# Sequence changes in a minibinder against a putative bacterial metallophosphoesterase

The starting design was a 65-residue minibinder, with a short strand followed by two helices, directed at a putative bacterial metallophosphoesterase of the calcineurin superfamily.

Target sequence: MKIIVFSNTTGGIKELVEQNELLAVKPDLILLLGDIHKRALYSIEHFFKDIPIYGVLGENDSKDAFHDTNIKSLHRNVVNVKGYIIAGFSGVPIYTDNNKVANQFTEQELSTFLDKIGPVDIFVAHANPRWAKPEDELDLYRGFEEYSNYLLRDRPKLFLHGHTGSPLVYNIHDDTTVITVNEYQVLTID

Starting binder: SNEPLPPSIRLEPQRPPTPAEIARVLRAYAKRIRILRERGAPGDEALAESVARHMMAYIRENVLR

A model of the two together, with the target as the first chain:
Amino acid sequence: MKIIVFSNTTGGIKELVEQNELLAVKPDLILLLGDIHKRALYSIEHFFKDIPIYGVLGENDSKDAFHDTNIKSLHRNVVNVKGYIIAGFSGVPIYTDNNKVANQFTEQELSTFLDKIGPVDIFVAHANPRWAKPEDELDLYRGFEEYSNYLLRDRPKLFLHGHTGSPLVYNIHDDTTVITVNEYQVLTID
Amino acid sequence: SNEPLPPSIRLEPQRPPTPAEIARVLRAYAKRIRILRERGAPGDEALAESVARHMMAYIRENVLR
């Protein structure tokens, strides 16, 4: 299965698609990791007609960002796409008692979902896993500890996240590949 | 890391960001810092400082190499 992943898209979608020849990829699936402007969502739908599009939201997105689109939310959801079990969870840890930032969740809200679903083929996240104790609870990029617990315990084949900006690829226990996506990534999973 | 990917997972190589892409990312970081500092709610300065640290890491990795 060939996938284009979009996350934190800062430029115009037309430019991104043309400069990187993304139409020639002919993907089976598009995954969205959040912090993608509404206009960019419409452009992705335009360029990739008849391709299934699933996604999660970031802290900069309205809760209804997928309303009036054909994009399906993976937030607290599990789907089967072409025989692949795919799950997702939107947003970021609660950074402060500031209620003006959308898509913030507790570690318990996340762990309740993760414990229910167990292992999947692809997990689609906005926020990063946390591997070390944060020095500051007000670190916007501290990530979820429960993602790290889930990765070590349940070992999904693929874990995709955005939020932190710098692309990164690593393996856990030879079972799980973690990929940080910024702007786009083209991948194949068999 | 240089660990091989599982044979079931293949990535297309990412190209280095263009100067225009770098500029857009830096403007996005700066805008978020400005919004947090202008709002000035409790905790917003610490959040702005965390964004500034990530912006500096991005500069180090993509501009200064």

The binder's residues 8–12 ran alongside the target strand Val186–Thr188 and the nearby Asp190, joined by backbone hydrogen bonds. Its first helix reached target Thr10, Gly11 and Glu59, and its second lay against Tyr95 and Leu138–Tyr141. All structures and outcomes described here were computed rather than measured. Each mutant was made from, and compared with, the baseline, meaning the best design up to that point.

## 1. S8Y

Binder Ser8, in the loop before the strand, made only a backbone hydrogen bond with target Asp190. The mutant was predicted to outperform the starting design and became the baseline. Tyr8 kept that bond, rested against target Lys157 and hydrogen-bonded to the Asp175 backbone. Its longer, hydroxyl-tipped side chain probably reached surface that serine could not.

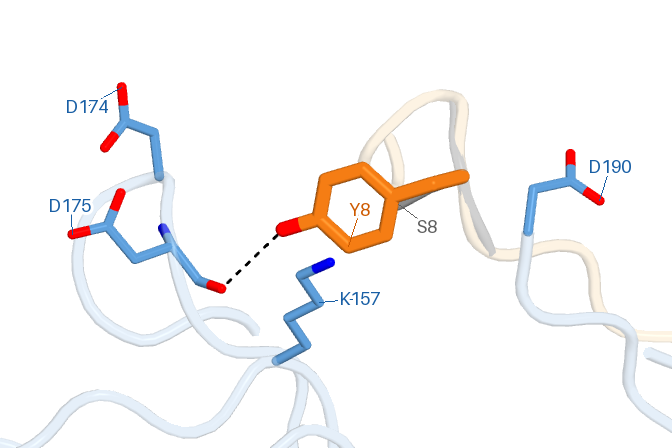
S8Y near target Lys157, Asp175 and Asp190, with the old side chain gray, the new one orange and target residues blue. In every panel, a dashed line is a polar contact in that particular model; the text follows the consensus of the predictions, so the two can differ.

## 2. P6L

Binder Pro6, in the N-terminal loop, grazed target Asn171, Asp174 and Thr177. With leucine, predicted affinity fell below the baseline. Leu6 lay against target Asn171 and Asp174–Thr176, while binder Ser50 lost its hydrogen bond to target Leu140. A hydrophobic side chain may have suited this polar, acidic patch poorly, or the loop may have needed proline's rigidity.

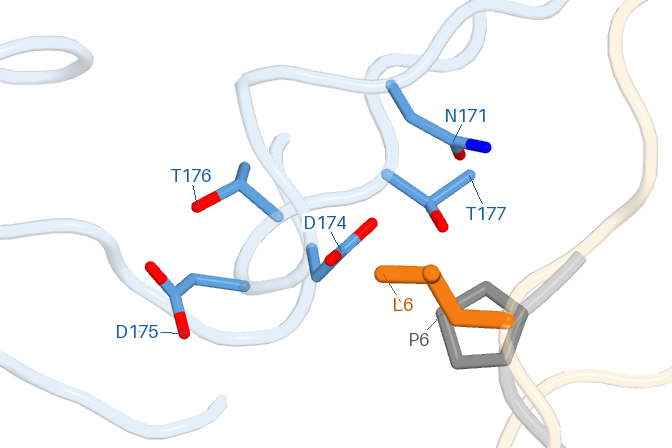
P6L beside target Asn171 and Asp174–Thr177.

## 3. R24G

Binder Arg24, in the first helix, leaned on target Thr10 and Gly11. The change was predicted to hurt binding and was dropped. Gly24 only brushed Thr10, and binder Ser50 again lost its bond to target Leu140. Glycine removed a contacting side chain and probably also weakened the helix.

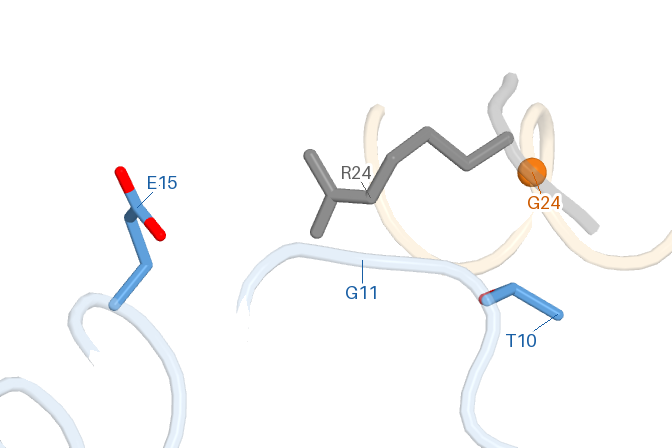
R24G near target Thr10, Gly11 and Glu15.

## 4. R15L+S50F

Binder Arg15, in the loop after the strand, touched target Asn20. Ser50, in the second helix, touched target Asp139 and hydrogen-bonded to the Leu140 backbone. The mutant was predicted to underperform the baseline, and no reliable bound arrangement emerged. Both changes put hydrophobic groups at polar contacts, a possible cause, but their effects could not be separated.

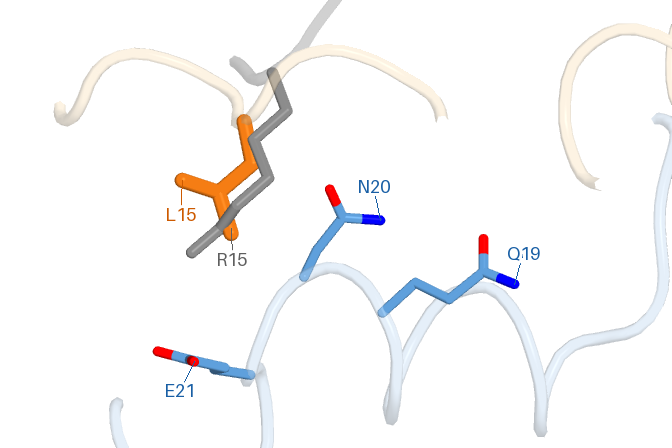
R15L near target Gln19, Asn20 and Glu21.

## 5. R10K+S50T

Binder Arg10, in the strand, paired with and lay against target Thr188 and formed a salt bridge with Asp190. Ser50 contacted target Asp139 and Leu140. Predicted affinity was far lower than the baseline's, and the binder could not be placed with confidence. Both changes were chemically conservative, and no contacts were available to explain so large a loss.

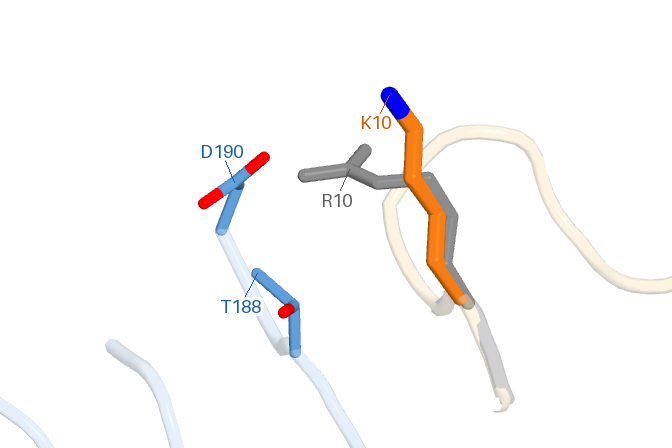
R10K near target Thr188 and Asp190.

## 6. I9N+L11W

Both positions lay in the binder strand, Ile9 against target Leu158 and Thr177, and Leu11 against Val169, Ile179, Gln185 and Leu187. Together the changes were predicted to hurt binding severely, leaving no dependable model of the complex. Asparagine may have been too polar for this largely hydrophobic surface, tryptophan too bulky, or both.

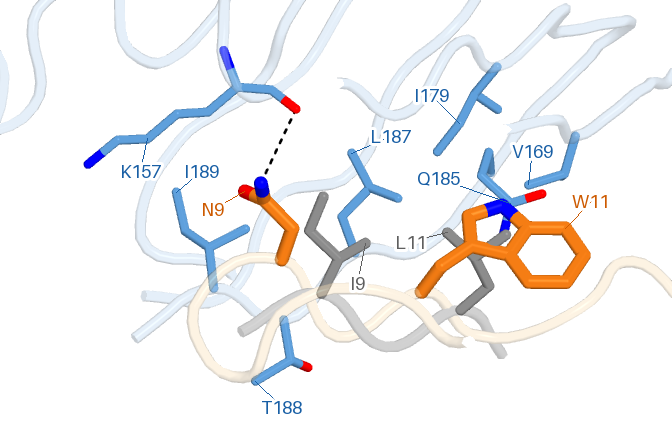
I9N+L11W among target residues including Val169, Ile179, Gln185 and Leu187.

## 7. E3K+Q14G

Binder Glu3, near the N-terminus, made slight contact with target Asn171. Gln14, just past the strand, rested on target Tyr184 and hydrogen-bonded to its backbone. The mutant was predicted to underperform the baseline. Lys3 formed a salt bridge with target Asp174, but Gly14 held no stable contact. Binder Arg24 left target Thr10 and Gly11 for a salt bridge with Glu183, a residue that binder Glu21 also approached despite their like charge. These losses and the repulsion may have outweighed the new salt bridges.

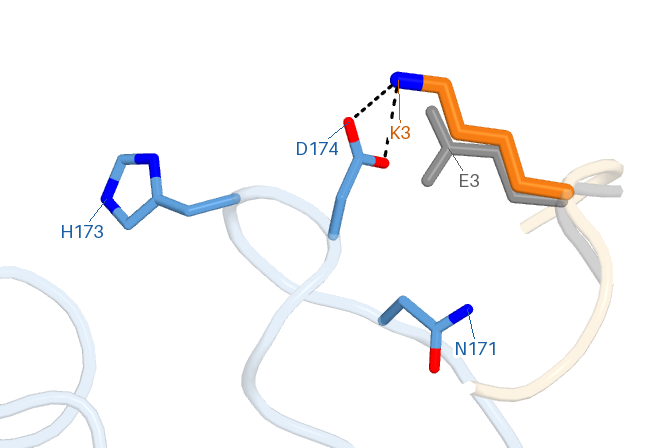
E3K near target Asn171, His173 and Asp174.

## 8. R32L+N62H

Binder Arg32, in the first helix, touched target Leu140 and formed a salt bridge with Glu59. Asn62, late in the second helix, had no lasting target contact. Predicted affinity rose sharply, and this mutant became the baseline.

The binder shifted on the target, bringing Leu32 against the target's Trp131 and Tyr170. Binder Val25 now met target Pro167, and Ala28 and Tyr29 met Leu168, while the contacts with target Thr10, Gly11 and Tyr95 disappeared. Exchanging a charge for leucine plausibly favored this aromatic, hydrophobic surface. His62 remained off the interface, although neither change was tested alone.

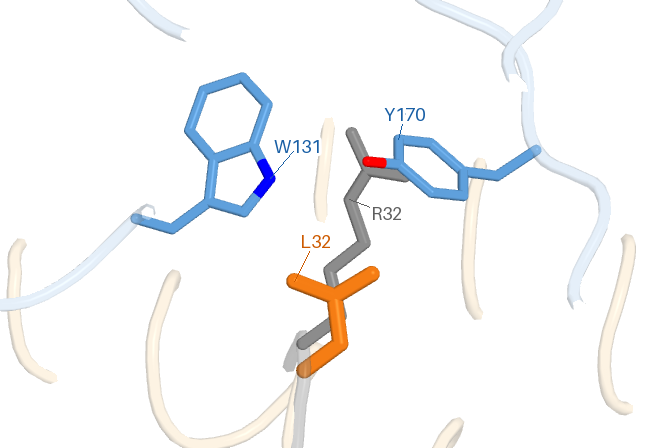
R32L by target Trp131 and Tyr170, with the old binder laid onto the new pose.

## 9. E12W+L36M

Binder Glu12, at the strand's end, touched target Val186 and used its backbone to bond with Gln185 and Val186. Leu36, in the first helix, lay against target Trp131. The changes were predicted to be about neutral and were not kept. Met36 retained the Trp131 contact. Trp12 kept the Val186 pairing, reached target Lys2, Val25 and Leu187, and hydrogen-bonded to Thr188. However, binder Arg10 and Leu11 lost some packing, which may have offset the gains.

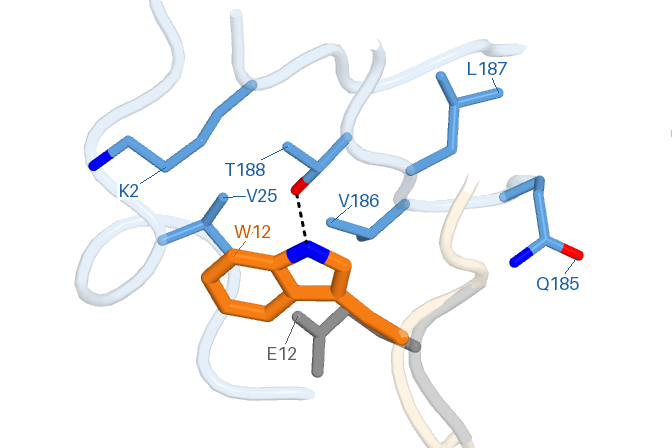
E12W among target Lys2, Val25 and Gln185–Thr188.

## 10. Y8S

This reversion removed the binder loop tyrosine that contacted target Lys157, Asp175 and Asp190. The mutant was predicted to roughly match the baseline, so Tyr8 stayed. Ser8 kept only the backbone bond to Asp190, and binder Ile9 lost touch with target Thr177. Tyrosine's earlier advantage may have mattered less once the helices had moved.

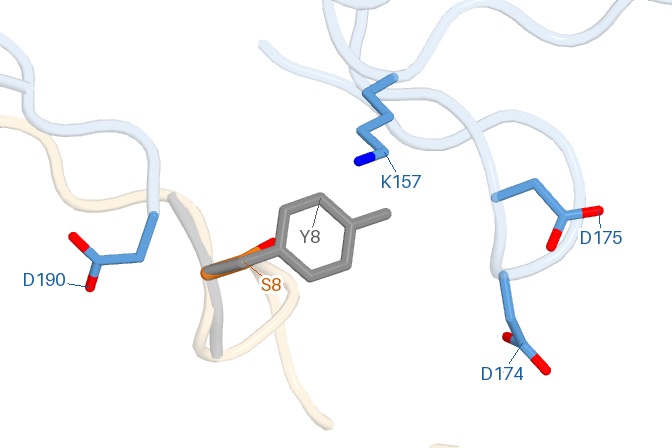
Y8S near target Lys157, Asp175 and Asp190.

## 11. V25A+H54N

Binder Val25, in the first helix, touched target Pro167, and His54, in the second, covered Val169, Tyr170 and Asn171. Relative to the baseline, predicted affinity was lowered. Ala25 still reached Pro167, while Asn54 kept Val169 and Tyr170 but lost Asn171. The smaller side chains probably filled the interface less completely, though either could have been responsible.

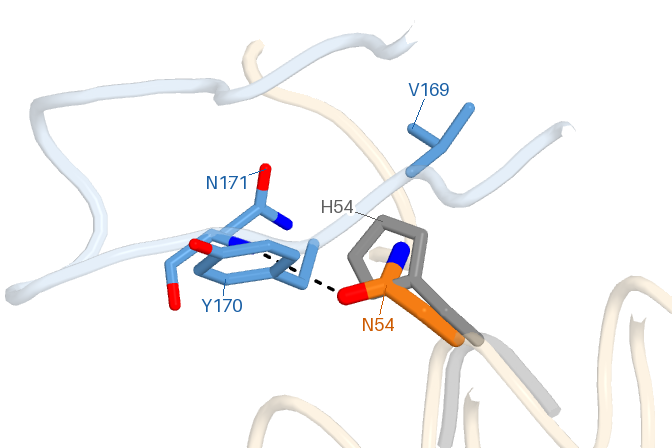
H54N against target Val169, Tyr170 and Asn171.

## 12. P4G+I35N

Binder Pro4, in the N-terminal loop, made a backbone hydrogen bond to target Asn171. Ile35, in the first helix, touched target Trp131 and Ala132. The changes were predicted to help binding and were both carried forward. Gly4 kept the hydrogen bond, and Asn35 touched only Ala132. Binder Leu5 gained target Val169 and Arg39 gained Ala132 and Lys133, while Leu11 lost Ile179. A more flexible loop or a less bulky residue 35 may have let these neighbors settle closer.

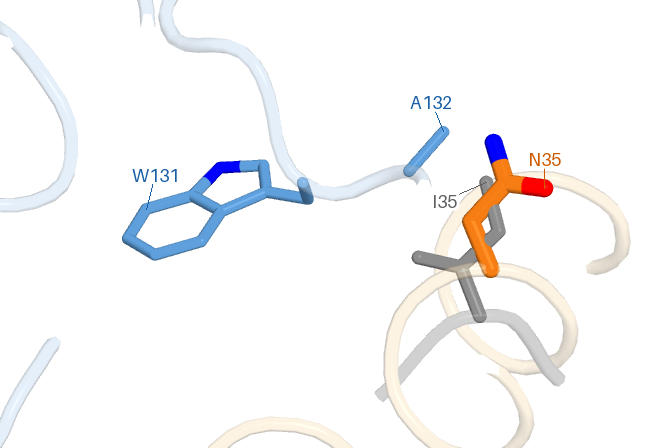
I35N beside target Trp131 and Ala132.

## 13. A30E+N35K

In the binder's first helix, Ala30 had no persistent target contact and Asn35 touched target Ala132. The mutant was predicted to be about level with the baseline and was not adopted. Glu30 stayed clear of the target, and Lys35 kept the Ala132 contact. Both positions were probably exposed enough to accept a charge.

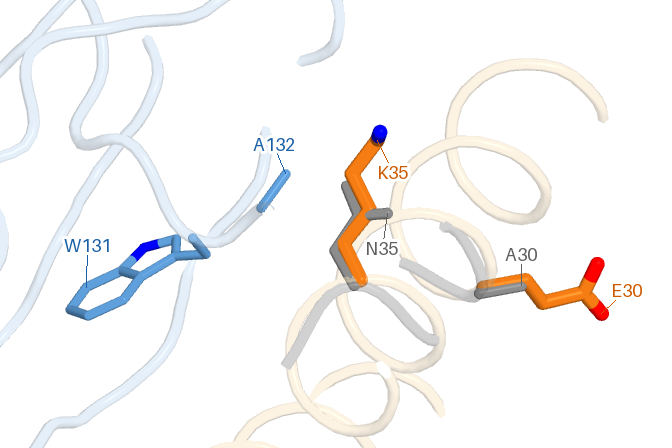
A30E+N35K, shown with target Trp131 and Ala132.

## 14. Y8S

The reversion was repeated on the newer baseline, where binder Tyr8 still contacted target Lys157, Asp175 and Asp190. Predicted affinity was essentially unchanged, and tyrosine was retained. Ser8 again preserved only the Asp190 backbone bond, suggesting that the ring added little in this pose.

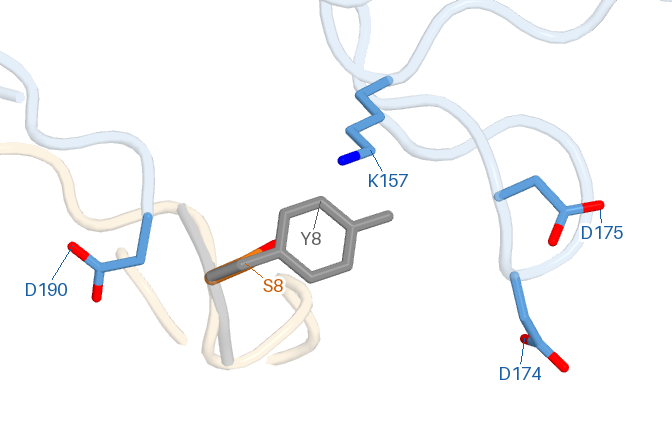
Y8S on the newer baseline, near target Lys157, Asp175 and Asp190.

## 15. R10Q+E38D

Binder Arg10, in the strand, paired with and rested on target Thr188, now without its Asp190 salt bridge. Glu38, in the first helix, skimmed target Lys133. The changes were predicted to be roughly neutral and were not kept. Gln10 lost the packing but preserved the backbone bond, and Asp38 remained marginal. In this pose, position 10 apparently contributed mainly through its backbone.

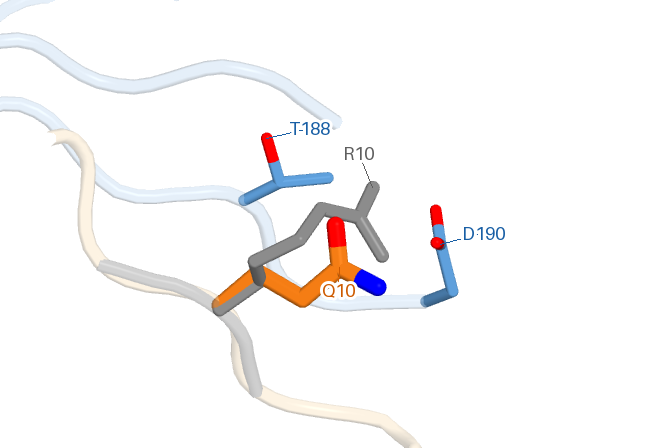
R10Q near target Thr188 and Asp190.

## The final design and what the target favors

The best design was mutant 12, which carried P4G+S8Y+R32L+I35N+N62H. It was predicted to bind far better than the starting design, with a confidently modelled interface.

Final binder: SNEGLPPYIRLEPQRPPTPAEIARVLRAYAKLIRNLRERGAPGDEALAESVARHMMAYIREHVLR

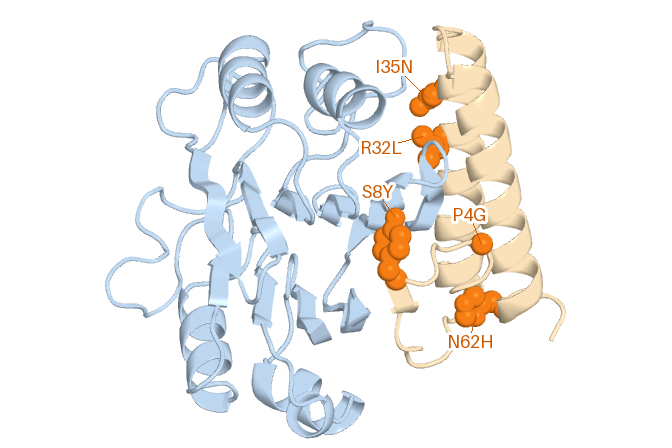
The final complex, with the target pale blue, the binder pale orange and side chains that differ from the start as orange spheres.

The predictions favored a binder that held two adjoining surfaces. On the first, the backbones of binder residues 8, 10 and 12 paired with target Asp190, Thr188 and Val186. Aliphatic Ile9 and Leu11 covered target Leu158, Val169 and Leu187, and polar Gln14 bonded to the Tyr184 backbone.

On the second, the favored helices presented a mostly hydrophobic face. Binder Leu32, Leu36, Leu47 and Val51 gathered around target Trp131 and Tyr170, while Val25, Ala28 and Tyr29 covered Pro167 and Leu168. Binder Ser50 and His54 hydrogen-bonded to the target's Asn171 backbone. In this pose, positions 8, 10, 30, 35 and 38 tolerated the polar or charged alternatives tried.

The predictions argued against combining a polar residue 9 with a bulky residue 11, and against shrinking residues 25 and 54 together. In the earlier pose they also disfavored leucine at 6, glycine at 24 and the pairs that replaced Ser50 or Gln14. Extra contacts or salt bridges brought no predicted gain in the mutants that also gave up existing ones.